User: The target is the (S)-ureidoglycine aminohydrolase cupin domain-containing protein from Actinomycetes, possibly just one domain of it: MTALQPNGVLRAAHVPVELVDVPADQSVAGRPQTGSVELGTLGEVEVGIWEMTEGTMTDVESDEIFVVLSGRATVEFADGTEPLTLVAGDVVRLAEGARTTWTVTERLRKIYLT

The starting binder is a nanobody: QVQLVESGGGSVQAGGSLRLSCAASGSTGRIFLMGWFRQAPGKEREGVAALIVSVGITYYADSVKGRFTVSLDNAKNTVYLQMNSLKPEDTALYYCAARRYSHNGGLDPAFMKYWGQGTQVTVSA

Predicted structure:
Amino acid sequence: MTALQPNGVLRAAHVPVELVDVPADQSVAGRPQTGSVELGTLGEVEVGIWEMTEGTMTDVESDEIFVVLSGRATVEFADGTEPLTLVAGDVVRLAEGARTTWTVTERLRKIYLT
Amino acid sequence: QVQLVESGGGSVQAGGSLRLSCAASGSTGRIFLMGWFRQAPGKEREGVAALIVSVGITYYADSVKGRFTVSLDNAKNTVYLQMNSLKPEDTALYYCAARRYSHNGGLDPAFMKYWGQGTQVTVSA
Repeated sequence: MTALQPNGVLRAAHVPVELVDVPADQSVAGRPQTGSVELGTLGEVEVGIWEMTEGTMTDVESDEIFVVLSGRATVEFADGTEPLTLVAGDVVRLAEGARTTWTVTERLRKIYLT
Repeated sequence: QVQLVESGGGSVQAGGSLRLSCAASGSTGRIFLMGWFRQAPGKEREGVAALIVSVGITYYADSVKGRFTVSLDNAKNTVYLQMNSLKPEDTALYYCAARRYSHNGGLDPAFMKYWGQGTQVTVSA
């Protein structure tokens, strides 16, 4: 249903994403939920949608680029890299293995490429 | 594609040990997380243990912490599950699985992309 077909279009803002609780050992505040759905591949690159509800969690990142579709978040890095403040339209690169803290203040939806 | 082949299952008495192996082949350079899942008769598949390939961070289900250890041999693209102090409730079909994206779903089977065929572990009282 959600696979992007050749010469096709998906309304990314409207694609259903099933959300589940962030694992307890990654959940810091607000009981955030996350979910994702793969849309397809371009060569070896996987393209999908990821969503997180309001709250704070920790994560370990895969190598990815993402584009924010909607929402607001801050991403902090354990290694001291300057935090990111994210809004719709932002394009972000995350390094493989980066240890992050996500604080979402407005339910965030992004398109990821990995 | 990634192919996963499990081995090492068998029968053992309670308190015993087994070591499972999962060899990965194909496009293995893109794997983010590999791990072990199990399904007992009449139950849903559940996560057991997994690791993040690039940094070695591990995750364990509460029911196996302190008894099971997941590890990786990068040279052989092989993940292992060392199972000690086995209990009858550990009896299940054990699956190796992998995924390419963090999903930050931990051990949730719903986020796994590639699955092996499974290897049976039976623990008798």

How does it sit?

Reply: The binder's F32 in CDR1, with I52, S54 and I57 in CDR2, covers the target patch around V60 and E96. CDR3 lies along the target's strands, with binder K113 forming a salt bridge to target E38. All structures and outcomes here are computed, with no laboratory measurement behind them.

Numbering is sequential along each chain, and swaps always name binder residues. Each design is compared with the reference, the best so far.

User: What does F32T do?

Reply: It is predicted to be deleterious. F32 rests against target V60, E61, S62 and E96. With the much smaller threonine, the binder has no reliable placement, which suggests that the ring helps seat it.

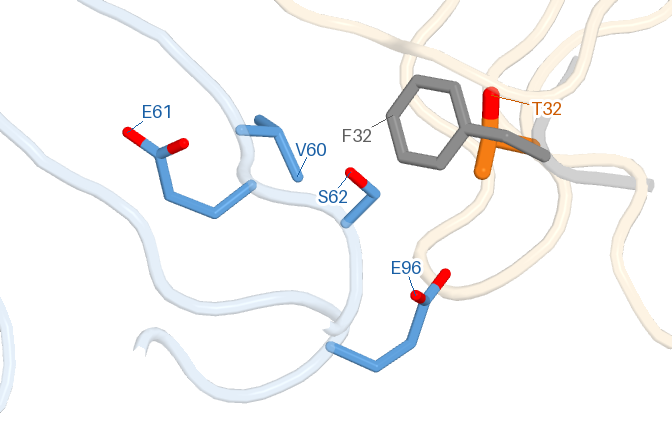
F32T near target V60, E61, S62 and E96, with the old side chain gray, the new one orange and target residues blue. In every panel, a dashed line is a polar contact in that particular model; the text goes by what most predictions agree on, which may be fewer bonds.

User: And F32V+S54A?

Reply: Computed binding goes down. Valine lacks the ring, and alanine lacks the hydroxyl that hydrogen-bonds to target E96. The pose becomes uncertain, and the two effects cannot be separated.

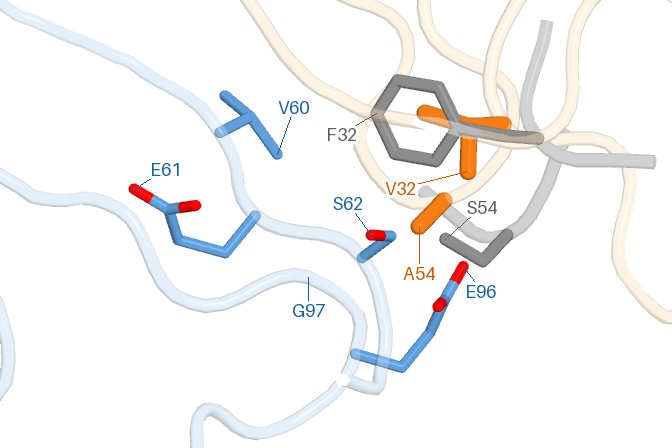
F32V+S54A beside target V60, S62, E96 and G97.

User: What about N104Q in CDR3?

Reply: Predicted binding is unchanged. The longer amide keeps the hydrogen bond to target T34 but gives up packing against T34, M57 and D59, so that packing seems dispensable here.

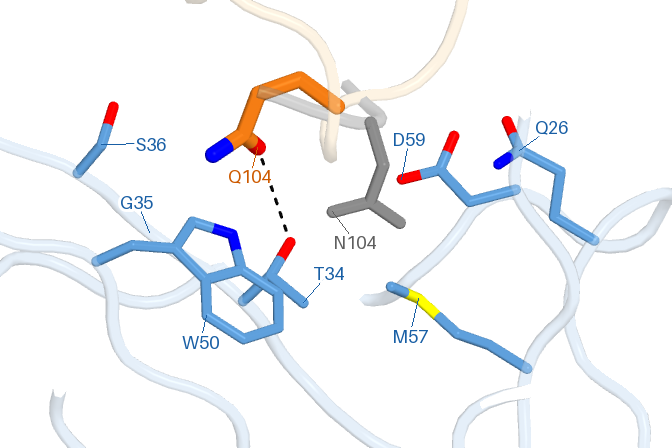
N104Q with target T34, M57 and D59.

User: How does F32N fare?

Reply: It is a poorer predicted binder, with no dependable pose. A small polar amide probably cannot replace the ring's broad contact around target V60.

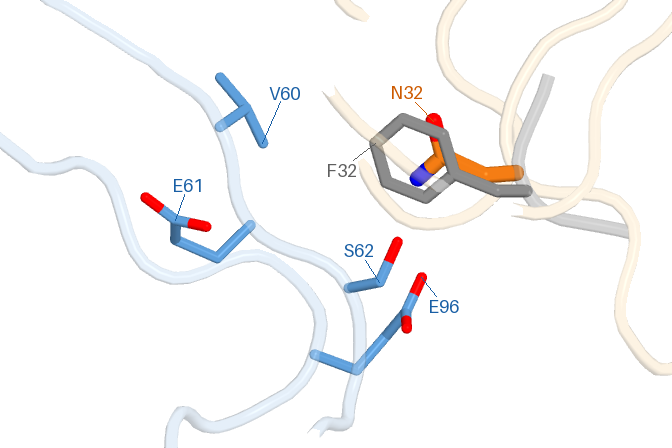
F32N with target V60, E61, S62 and E96.

User: What happens with Y101S?

Reply: It is predicted to be neutral. The tyrosine hydrogen-bonds to target E64 and K110 and leans on Y112 and T114, whereas serine only grazes the surface. Binder S102 shifts toward target E61 and S62, but the contacts do not clearly explain the tolerance.

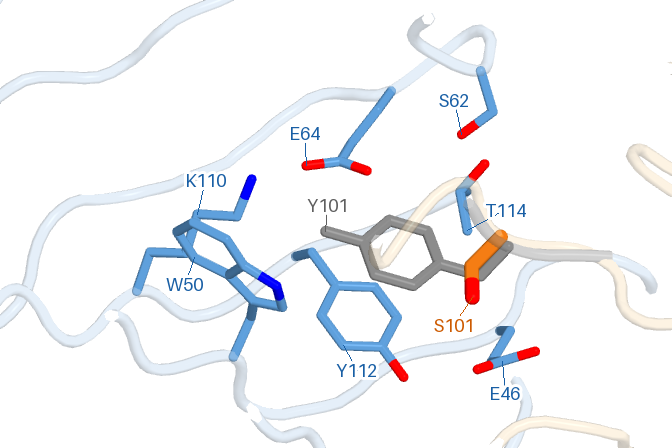
Y101S among target E64, K110, Y112 and T114.

User: And V55P+Y101Q?

Reply: Predicted binding is reduced. V55 only brushes target V60 and G97, but proline could constrain CDR2, while glutamine removes the ring lying against target Y112. No trustworthy pose emerges, and either swap could be responsible.

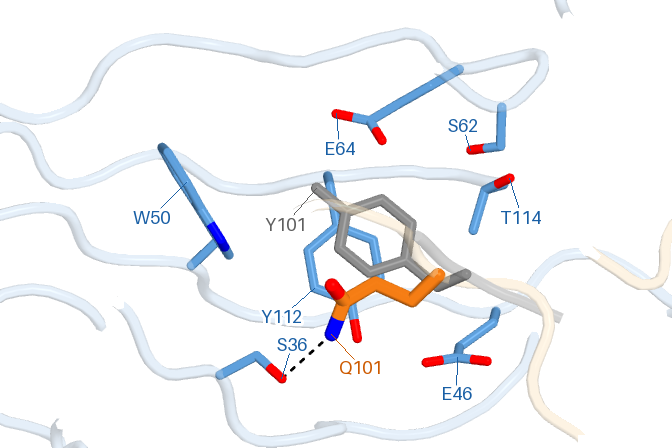
Y101Q beside target E64, Y112 and T114.

User: What does S102G do?

Reply: Computed binding goes up, making this the reference. Serine hydrogen-bonds to target D59, V60 and S62, while glycine holds no lasting contact in this design. Its flexibility may let the loop settle differently: binder H103 trades its bond to target S36 for packing on D59, Y101 reaches target S36, and the G105 backbone bonds to target Q26.

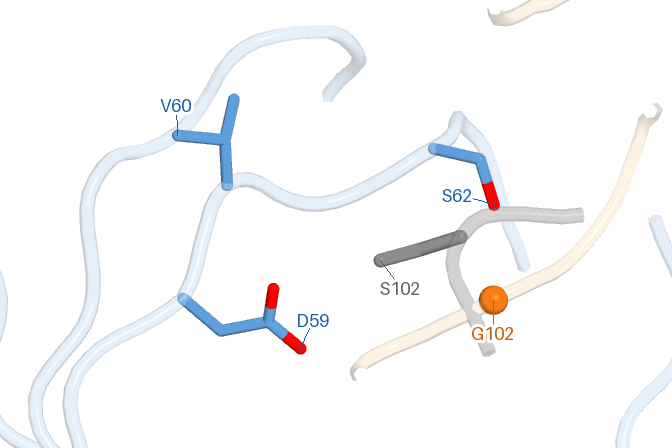
S102G next to target D59, V60 and S62.

User: What about F32H on that background?

Reply: Predicted binding is unchanged, so F32 stays. Histidine packs less widely, against target S62, but hydrogen-bonds to E96. A flat ring of similar size seems an adequate substitute.

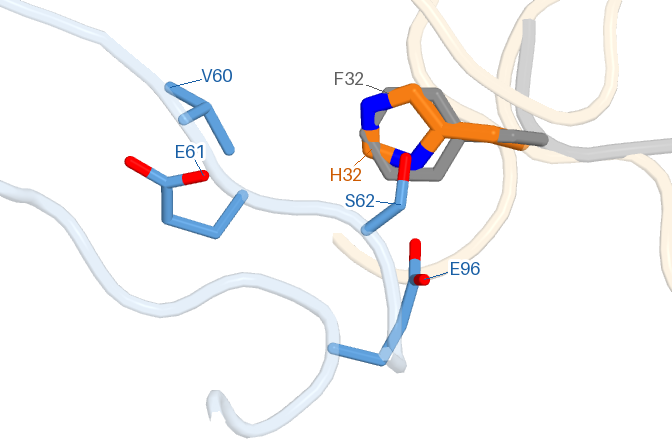
F32H against target V60, E61, S62 and E96.

User: And A110R?

Reply: It is predicted to be beneficial and joins S102G in the reference. Alanine has no stable contact, whereas arginine's long side chain reaches target V20. Its positive charge may also suit nearby target E18.

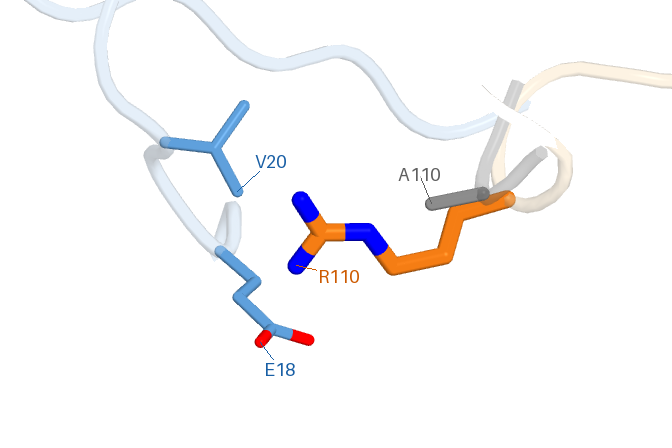
A110R near target E18 and V20.

User: How does H103Q do?

Reply: It is a poorer predicted binder. Histidine lies against target W50 and D59 and hydrogen-bonds to D59. Glutamine instead bonds to T34 and W50 and touches G35, so losing the hold on D59 may be the cost.

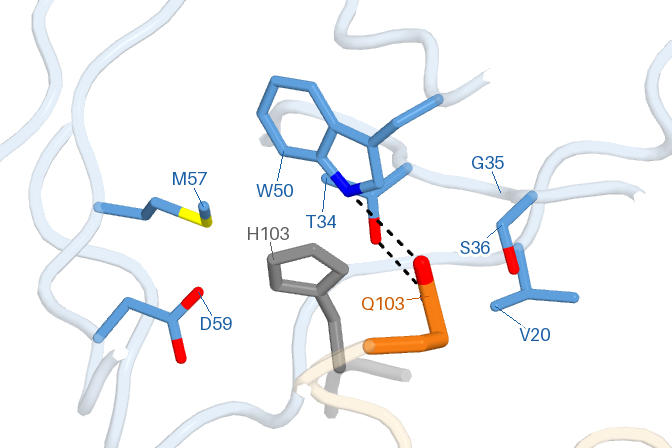
H103Q among target T34, G35, W50 and D59.

User: What about F32P?

Reply: Computed binding goes down sharply. Packing across target V60, E61, S62 and E96 shrinks to a faint touch on S62, and binder V55 replaces I57 against V60. Proline may also distort CDR1.

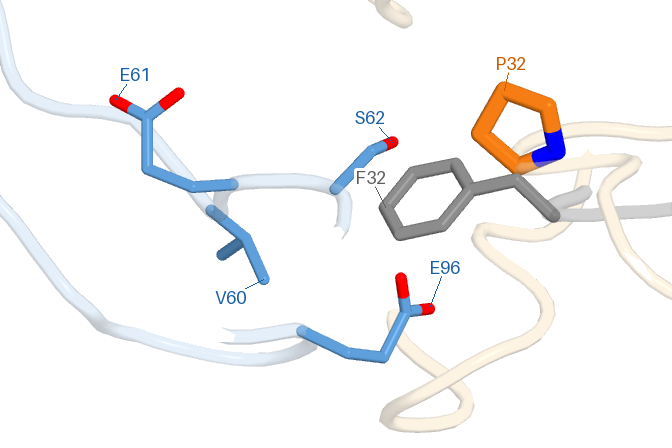
F32P facing target V60, E61, S62 and E96.

User: And K113S?

Reply: It is predicted to be strongly deleterious. In the reference, lysine forms salt bridges with target E38 and E46. Serine is short and uncharged and engages neither, so this charge pairing appears important.

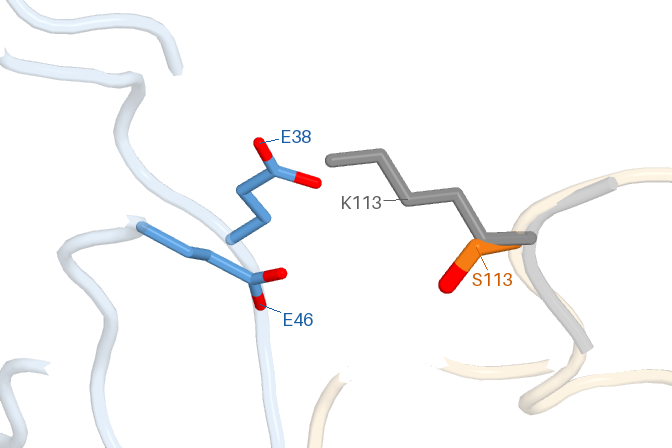
K113S opposite target E38 and E46.

User: What does F32H+G106Y give?

Reply: The pair is predicted to be neutral and is not kept. Histidine packs along target V60 to S62 and bonds to E96 and the V60 backbone. Where glycine has no persistent contact, tyrosine rests on target Q26 and bonds to D59 and the V60 backbone. Binder I57 loses target V60 and Y101 loses target S36, which may offset the gains.

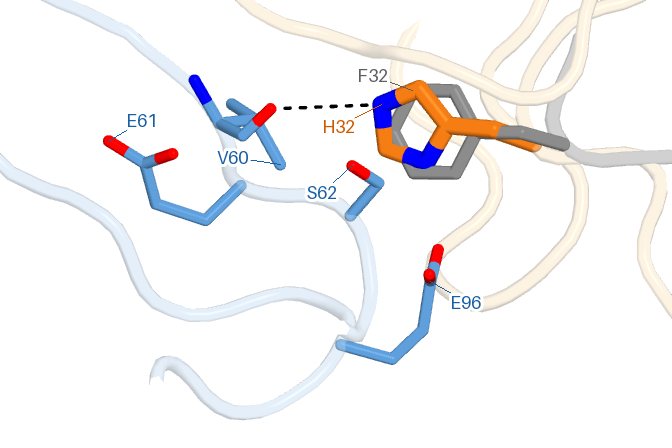
F32H alongside target V60, E61, S62 and E96.

User: How about F32W?

Reply: Predicted binding is reduced. Tryptophan still covers target V60 and S62 and bonds to the E61 backbone, but it no longer packs on E96, and binder S54 loses its bond there. The larger ring may fit this patch less well.

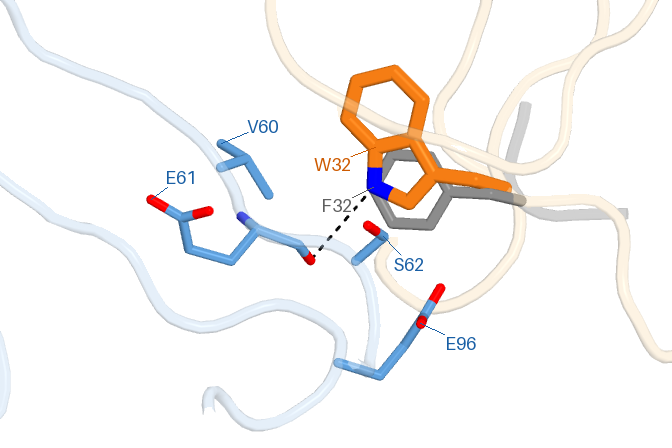
F32W by target V60, E61, S62 and E96.

User: And Y101F+G106Y?

Reply: This is a better predicted binder and becomes the reference. Phenylalanine keeps tyrosine's packing on target S36, W50, Y112 and T114 but drops the hydrogen bond to target K110, which binder H103 now engages. Y106 again adds contacts with target Q26, D59 and V60. The gain comes despite lost contacts with target E96, and neither swap appears alone, so the credit belongs to the pair.

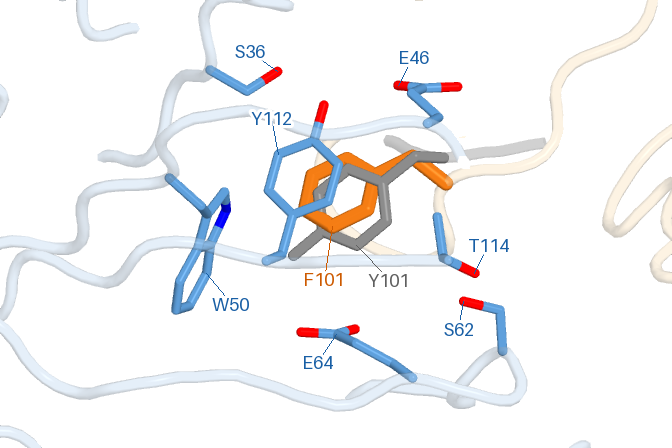
Y101F among target S36, W50, Y112 and T114.

User: What does the binder's R99T do?

Reply: Computed binding goes down steeply. Neither residue has a sustained target contact, so direct contacts do not explain it. Binder G102 loses a backbone bond to target S62 and H103 gains new bonds, hinting that the arginine helps shape CDR3.

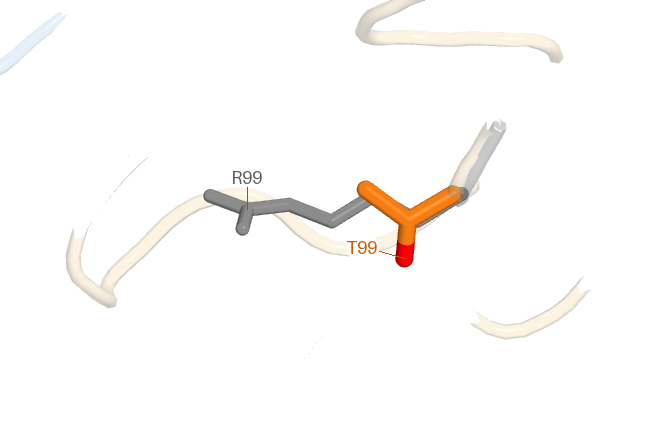
R99T, with no target residue close enough to draw.

User: And H103Q on this reference?

Reply: This time it is predicted to be neutral, so H103 stays. Histidine packs against target W50 and W102 and bonds to D59, E61 and K110. Glutamine preserves the W50 packing and the bonds to D59 and K110. Keeping D59 may be why the swap is tolerated here.

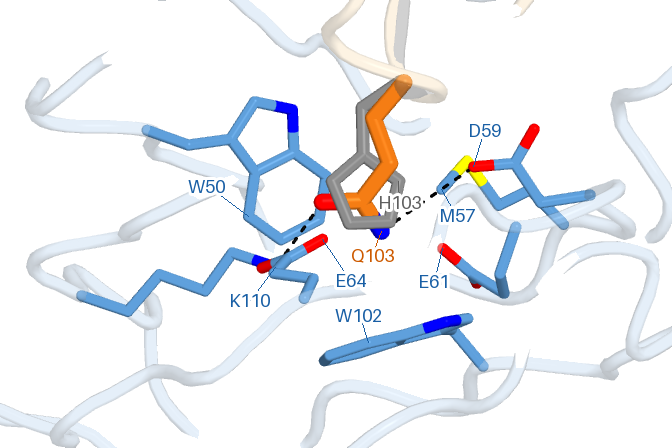
H103Q amid target W50, D59, E61, W102 and K110.

User: Which design is best overall?

Reply: Y101F+S102G+G106Y+A110R is a far better predicted binder than the start, with a confidently modelled interface. Its sequence is: QVQLVESGGGSVQAGGSLRLSCAASGSTGRIFLMGWFRQAPGKEREGVAALIVSVGITYYADSVKGRFTVSLDNAKNTVYLQMNSLKPEDTALYYCAARRFGHNGYLDPRFMKYWGQGTQVTVSA

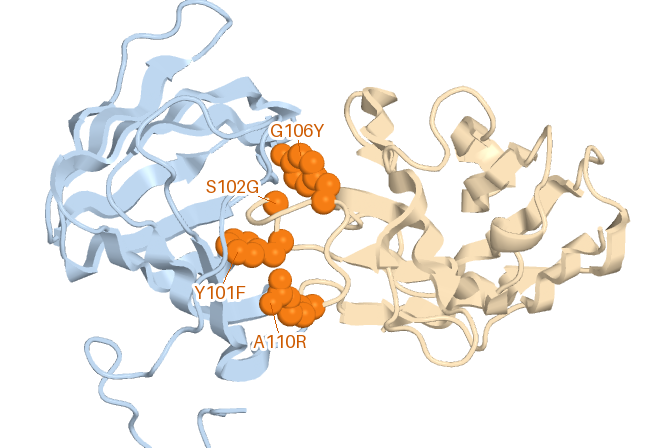
The final complex, with the target pale blue, the binder pale orange and side chains that differ from the start as orange spheres.

User: What does this target want from a binder?

Reply: The predictions favor a medium-sized flat ring at binder position 32, phenylalanine or histidine, against target V60 to S62. They also favor positive charge facing the target's glutamates: K113 pairs with E38 and E46, and R110 ends up pairing with E18 while resting on V20.

Elsewhere in CDR3, they favor glycine at 102, a hydrogen-bonding side chain at 103 that reaches target D59, and an amide at 104 for target T34. F101 against target W50 and Y112 is favored together with Y106 by target Q26 and D59, although serine is tolerated at 101 in the starting design.

They argue against small residues, proline or tryptophan at 32, against removing the lysine at 113, and against threonine in place of binder R99, even though that arginine has no steady hold on the target.